# Mutating a minibinder against a HEPN domain-containing protein

Our target is a HEPN domain-containing protein from the TACK group.

Target sequence: MKTELETAREILQYAVEELERALKTKDIFLYRNAADKAFLALVLTINAYIATQTGIVPRSHAERRKMLRELGREDLRALYSDLMKTLREEAFYEGVYQPEEVLYAVEKIKRLLEELAVGVR

Starting binder: MSLREKLDALRDEFLRVLVRHPQYKEAAASGGGSSSREAAEEAKKDAAELQVLYQQIQAVKKQIIAENQ

A model of the two together, with the target as the first chain:
Amino acid sequence: MKTELETAREILQYAVEELERALKTKDIFLYRNAADKAFLALVLTINAYIATQTGIVPRSHAERRKMLRELGREDLRALYSDLMKTLREEAFYEGVYQPEEVLYAVEKIKRLLEELAVGVR
Amino acid sequence: MSLREKLDALRDEFLRVLVRHPQYKEAAASGGGSSSREAAEEAKKDAAELQVLYQQIQAVKKQIIAENQ
């Protein structure tokens, strides 16, 4: 999990840098890609947590949501679903330009990474 | 299979290969010798697989964006 979380942090940093460039240049395609990259970091983070708890790496959004429920982590399940809506559905798929929402989603992922890195949850 | 489902599957596979690579490097760093060379060959295969998956992911993203215009 420690190595996976460090990789997720690196991916998230690349997403932030890409998002900043997108905002400067008003490049909607770069913005959509940055949001998707942040979502990739989230998926890696959740996969790493679940694998540590169960020994199984989920291979779908449905499986991740189901396994988080089975682990009693409704908080992470709700967070995952909320961030999937913001980053994957609205920003990437629909191209909705809401930089404040994407930046807030990134902050939530950073907080999750910090909490899981402490190793107590 | 929808493009969205295809993209999700490609991402999950990409992450599966990606996390294998860091652990592989740690094993190689501690091993040395011929096991170190085998570790290096596995890293090259993982890097090549990641590049293929990355290109597939980018292609699907382009299709999704094109369909939404």

All structures and binding outcomes here are predictions, with no experiment behind them.

## Valine in place of Phe14, leucine in place of Lys61, isoleucine in place of Asn68

We begin with these three binder mutations together, and predicted affinity goes down. Originally, Phe14 rests against target Leu40, and Asn68 hydrogen-bonds to the backbone of target Tyr93. Lys61 makes a salt bridge to the target's Asp36, a hydrogen bond to its Asn33 and contact with its Phe92. The variant cannot be placed reliably on the target, and we cannot single out one mutation. We keep the starting design.

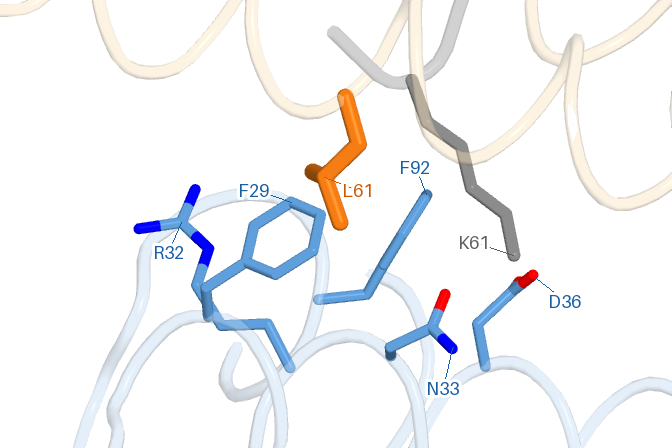
Leucine in place of binder Lys61 near target Asn33, Asp36 and Phe92, with the old side chain gray, the new one orange and target residues blue. The close-ups each come from a single predicted structure, whose polar contacts are dashed; a bond that most other predictions lack is treated as absent in the text.

## Methionine in place of Arg16

Modeling suggests that with methionine here the binder roughly retains its affinity. Arg16 only grazes target Arg59, whereas methionine lies against it. That extra contact seems to be worth little, and we leave it behind.

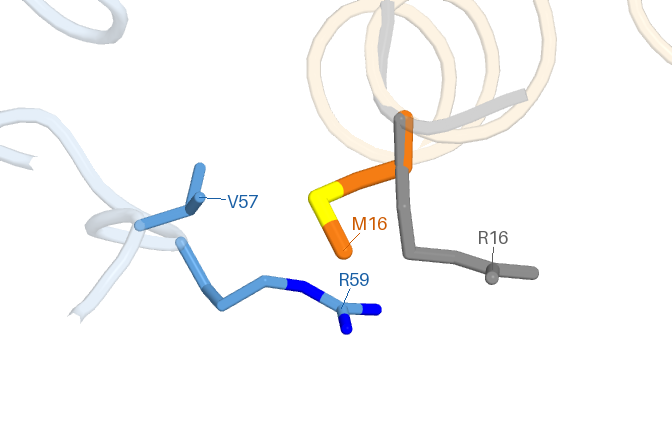
Methionine in place of binder Arg16, near target Val57 and Arg59.

## Glutamate in place of Arg11

Binding after this charge reversal is predicted to improve greatly. Arg11 forms a salt bridge with target Asp36 but sits near the positive target Arg88. Glutamate inverts the arrangement, pairing with Arg88 and accepting Asp36 as a like-charged neighbor, and it also touches target Leu40. Complementing Arg88 apparently matters more, even though binder Arg4 loses its salt bridge to target Glu89. This becomes the best design so far.

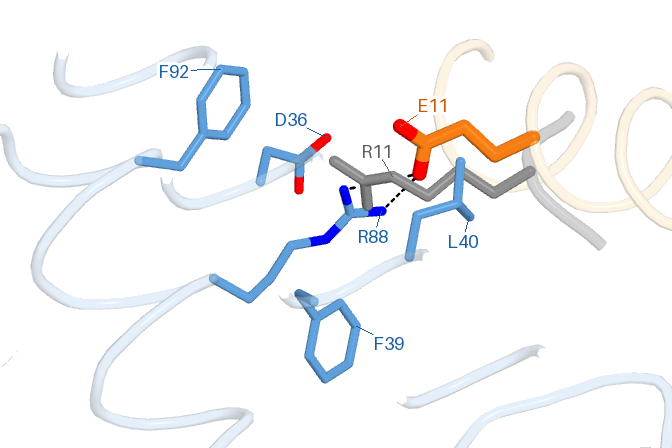
Glutamate in place of binder Arg11, among target Asp36, Leu40 and Arg88.

## Isoleucine in place of Glu11

The computed change in binding with isoleucine is a large decrease. The salt bridge to target Arg88 disappears, and isoleucine hardly reaches that residue or target Leu40. Elsewhere, contacts come and go, including a restored pairing of binder Arg4 with target Glu89, without making up the loss. The negative charge itself seems valuable, so Glu11 stays.

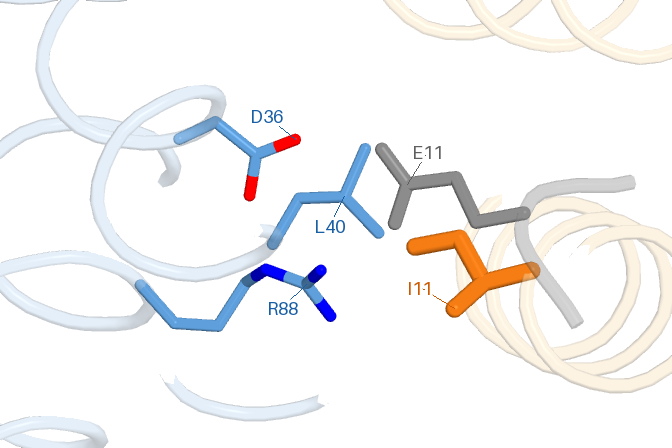
Isoleucine in place of binder Glu11, near target Asp36, Leu40 and Arg88.

## Lysine in place of Arg4, arginine in place of Ile64, valine in place of Ile65

Following these mutations, the complex is predicted to be far less stable. Beforehand, binder Arg4 leans on target Tyr93, while the two isoleucines between them cover target Phe29, Arg32, Phe92 and Tyr93. The variant has no trustworthy bound arrangement. Adding charge and trimming a side chain could both spoil the fit to this largely aromatic patch, but we cannot separate the effects. We keep none of the three.

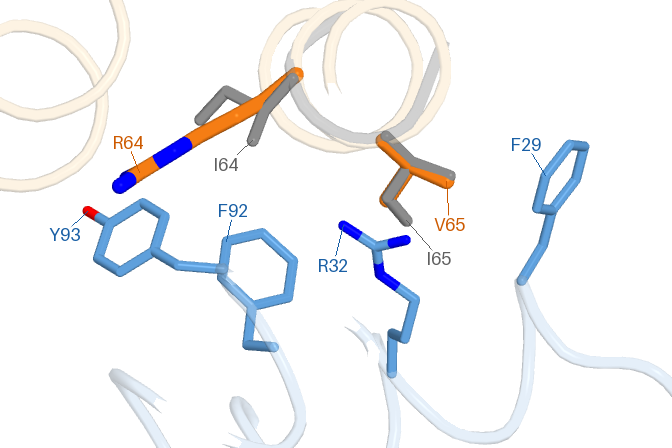
Arginine in place of binder Ile64 and valine in place of Ile65, laid onto the earlier design's pose beside target Phe29, Arg32, Phe92 and Tyr93.

## Leucine in place of Lys61

On its own, this mutation is expected to make the binder far less potent than the best design so far. The model no longer settles on a way to bind. Leucine could plausibly still touch target Phe92, but it cannot replace lysine's hydrogen bond to target Asn33 or its salt bridge to target Asp36. Those polar contacts probably anchor the second helix, and we retain Lys61.

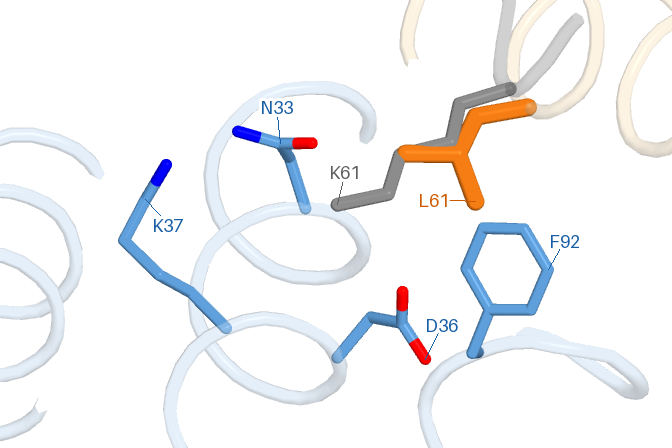
Leucine in place of binder Lys61, near target Asn33, Asp36, Lys37 and Phe92.

## Tyrosine in place of Leu15

With tyrosine here, predicted affinity goes sharply down. Leu15, on the binder's first helix, nestles against target Leu40, Val43 and Leu44, and the variant yields no dependable complex. A larger, rigid ring with a polar hydroxyl may fit this hydrophobic patch poorly. Leucine stays.

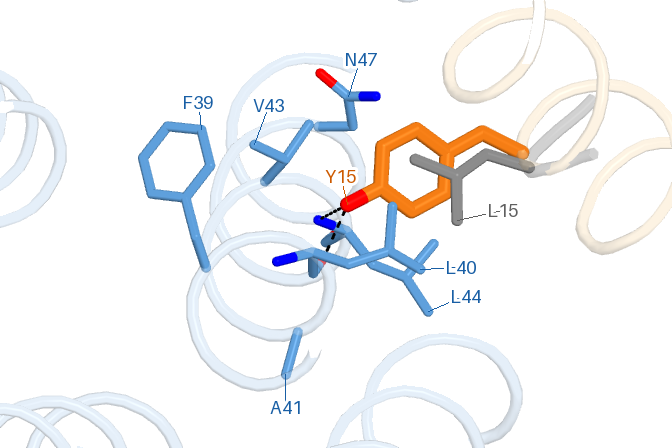
Tyrosine in place of binder Leu15, near target Leu40, Val43 and Leu44.

## Glutamine in place of Arg4, aspartate in place of Glu11, valine in place of Leu18

Modeling suggests that with these three the binder loses affinity. Yet each position keeps its partners: Gln4 touches target Tyr93, Asp11 meets target Leu40 and pairs with target Arg88, and Val18 touches target Thr7. Asp11 even avoids the close approach to target Asp36. The contacts do not explain the loss, and we set the variant aside.

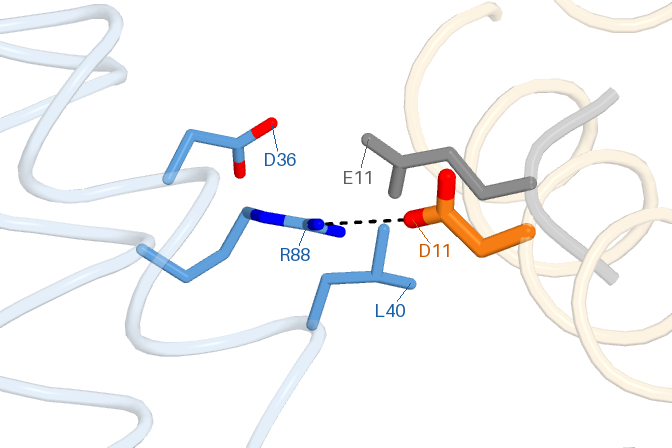
Aspartate in place of binder Glu11, near target Asp36, Leu40 and Arg88.

## Tryptophan in place of Leu15

Binding after this mutation is predicted to be greatly reduced. Where leucine fits against target Leu40, Val43 and Leu44, tryptophan leaves the binder's placement uncertain. Since tyrosine does the same, bulk or shape is a likelier problem than the hydroxyl alone. We again keep leucine.

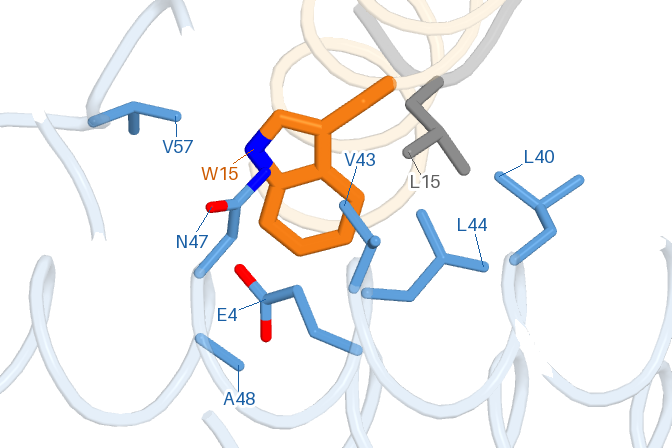
Tryptophan in place of binder Leu15, near target Leu40, Val43, Leu44 and Asn47.

## Glutamate in place of Asp12

The computed change in binding with glutamate is an increase. Asp12 pairs with target Arg64 in the starting design, but in the best design so far it merely brushes target Arg59. Glutamate lies against Arg59 and recovers the Arg64 salt bridge, presumably because one more methylene gives it the reach. Binder Arg4 also regains its bridge to target Glu89. We carry Glu12 forward.

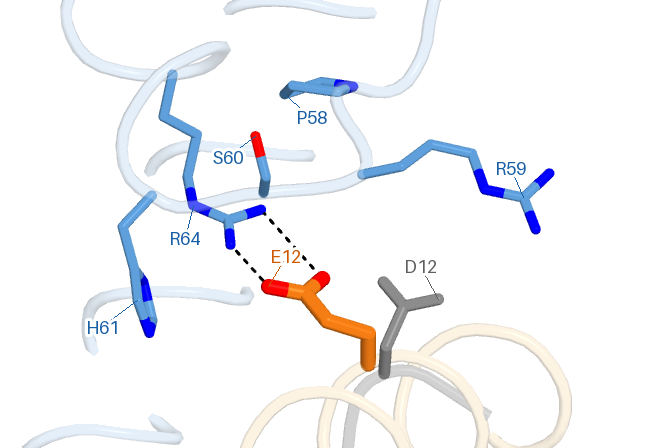
Glutamate in place of binder Asp12, near target Arg59, His61 and Arg64.

## Tryptophan in place of Leu7, glutamine in place of Glu12, tyrosine in place of Asn68

Following this trio, the modeled complex is much less stable. Trp7 keeps leucine's contacts with target Arg88 and Phe92 and adds target Asp36. Gln12 still touches target Arg59 but loses the salt bridge to target Arg64. Tyr68 trades a backbone hydrogen bond for contact with target Tyr93 and Glu94. Added surface may not repay the lost polar interactions, though no single mutation can be blamed. We drop all three.

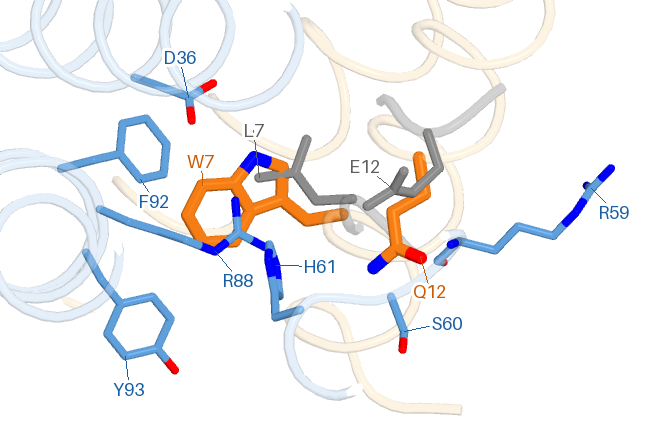
Glutamine in place of binder Glu12 and tryptophan in place of Leu7, near target Asp36, Arg59, Arg88 and Phe92.

## Valine in place of Ala9

Valine is expected to leave the binder about as potent as the best design so far. Neither side chain makes lasting contact with the target. The bridge from binder Arg4 to target Glu89 disappears at little apparent cost, which suggests it is dispensable. We stay with alanine.

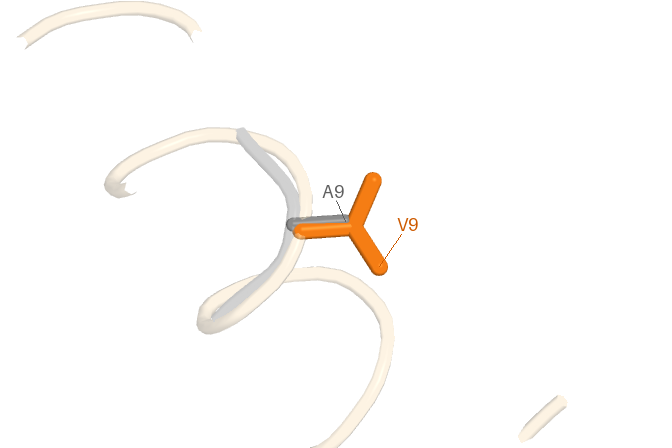
Valine in place of binder Ala9, with no target residue close enough to draw.

## Asparagine in place of Pro22, aspartate in place of Gln58, serine in place of Asn68

With these three, predicted affinity goes sharply up. Pro22 rests on target Thr3, whereas Asn22 hydrogen-bonds to target Thr7, and binder Glu26 gains a hydrogen bond to Thr3. On the second helix, Gln58 skims target Phe29 and Asn33, while Asp58 has no persistent partner. Ser68 hydrogen-bonds to target Arg32, replacing asparagine's bond to the backbone of target Tyr93.

Better hydrogen bonding along both helices is a plausible reason, but the credit belongs to the set. All three enter the best design so far.

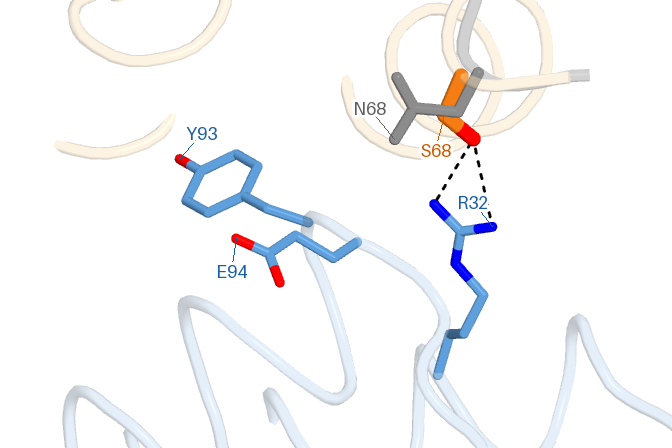
Serine in place of binder Asn68, near target Arg32, Tyr93 and Glu94.

## Lysine in place of Arg4, serine in place of Asp8, arginine in place of Glu26

Modeling suggests that with these mutations the binder keeps about the same affinity. Lys4 stays against target Tyr93 without bridging to target Glu89. Ser8 offers a hydrogen bond to target Arg88, where aspartate has a salt bridge plus a hydrogen bond to target His61. Arg26 preserves the hydrogen bond to target Thr3 and removes a negative charge near target Glu6. Losses and relief may cancel, or each may be small. None is carried forward.

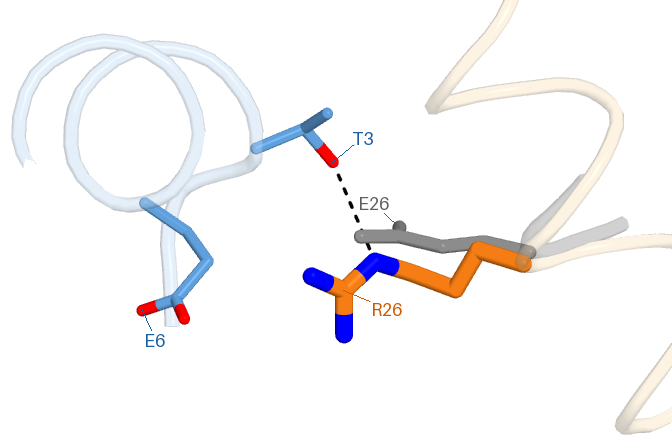
Arginine in place of binder Glu26, near target Thr3 and Glu6.

## Asparagine in place of Val19

Binding with asparagine here is predicted to be reduced. Val19 sits against target Glu4 and Leu44, while asparagine makes only glancing contact with Glu4. Nearby, binder Leu18 parts from target Ile11 and binder Gln23 from target Thr3, although binder Asn22 now touches that threonine. A polar amide probably suits the edge of the hydrophobic patch less well, so valine remains.

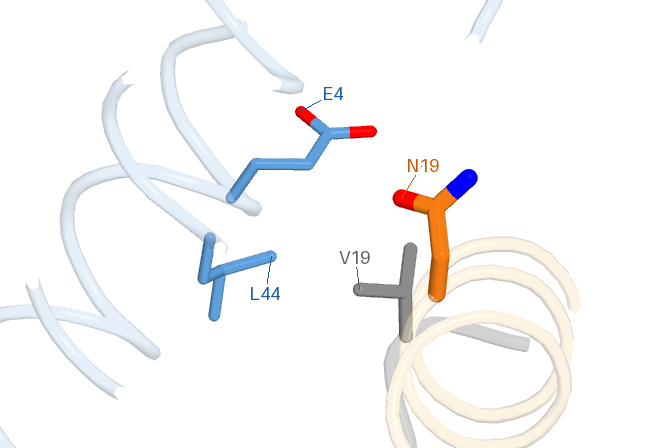
Asparagine in place of binder Val19, near target Glu4 and Leu44.

## Aspartate in place of Glu11

The computed change in binding for aspartate alone is essentially none. Like glutamate, it pairs with target Arg88, touches target Leu40 and lies near target Asp36. Charge seems to matter more than length here. This hints that the earlier loss with Asp11 involved its companion mutations, although the surrounding design has since changed. We keep Glu11.

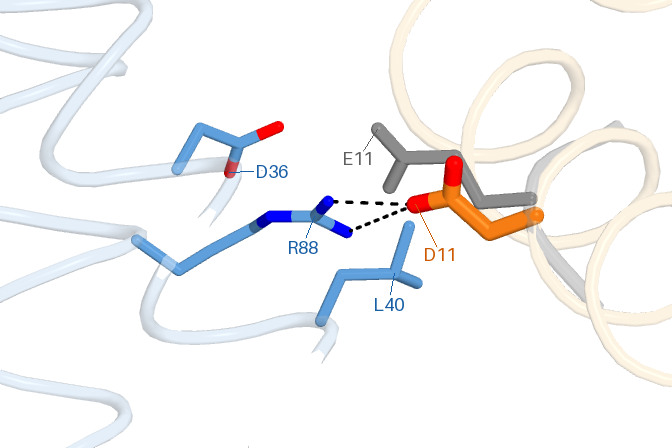
Aspartate in place of binder Glu11, beside target Asp36, Leu40 and Arg88.

## Leucine in place of Asn22

Following this mutation, the complex is predicted to be about equally stable. Leucine gives up the hydrogen bond to target Thr7 and instead lies across target Thr3 and Thr7, while binder Leu18, Val19 and Gln23 lose some contact. The hydrogen bond therefore looks replaceable, but with no clear gain we retain asparagine.

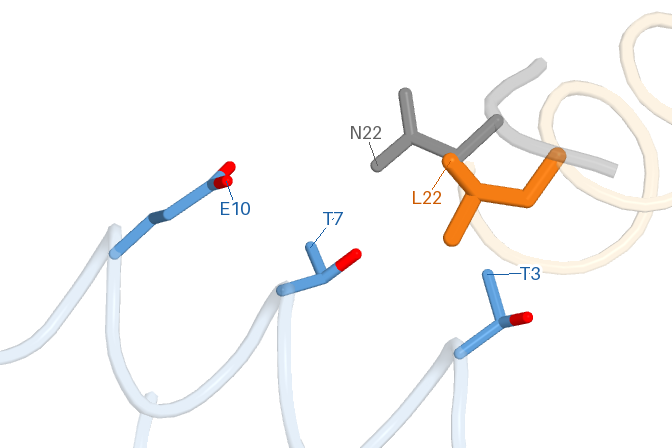
Leucine in place of binder Asn22, near target Thr3, Thr7 and Glu10.

## What this target wants from a binder

The best design overall has glutamate in place of both Arg11 and Asp12, asparagine in place of Pro22, aspartate in place of Gln58 and serine in place of Asn68. It is predicted to bind far better than the starting design, with a confidently modeled interface.

Final binder: MSLREKLDALEEEFLRVLVRHNQYKEAAASGGGSSSREAAEEAKKDAAELQVLYQQIDAVKKQIIAESQ

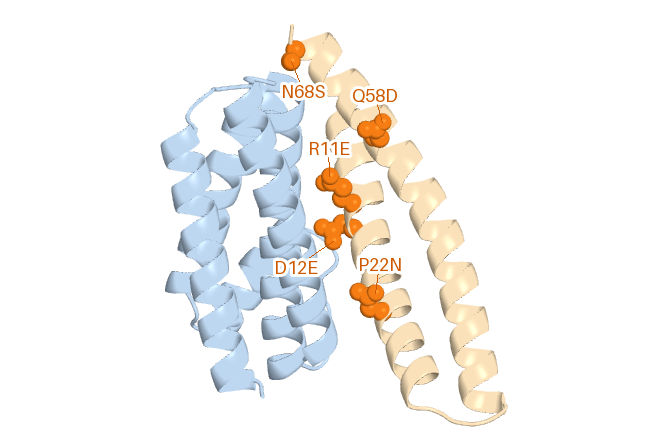
The whole final complex, with the target pale blue, the binder pale orange and side chains that differ from the start as orange spheres.

On the binder's first helix, the predictions favor acids facing the target's arginines: glutamate or aspartate at position 11 for Arg88, and glutamate at position 12 for Arg64. Next come aliphatic side chains of modest size, with Leu15 against target Leu40, Val43 and Leu44, and Val19 at that patch's edge.

On the second helix, they favor Lys61 for target Asn33 and Asp36. Binder Ile64 and Ile65 appear to suit the target's aromatic patch, and binder Asn22, Asp58 and Ser68 help as a set, but both conclusions rest on grouped mutations. Binder positions 9, 16 and 22 tolerate the single replacements tried, and 4, 8 and 26 tolerate a joint change.

The predictions argue against arginine or isoleucine at binder position 11, large aromatic rings at 15, a polar amide at 19 and leucine at 61. Overall, they favor matched charge and fitting size over simply adding contact.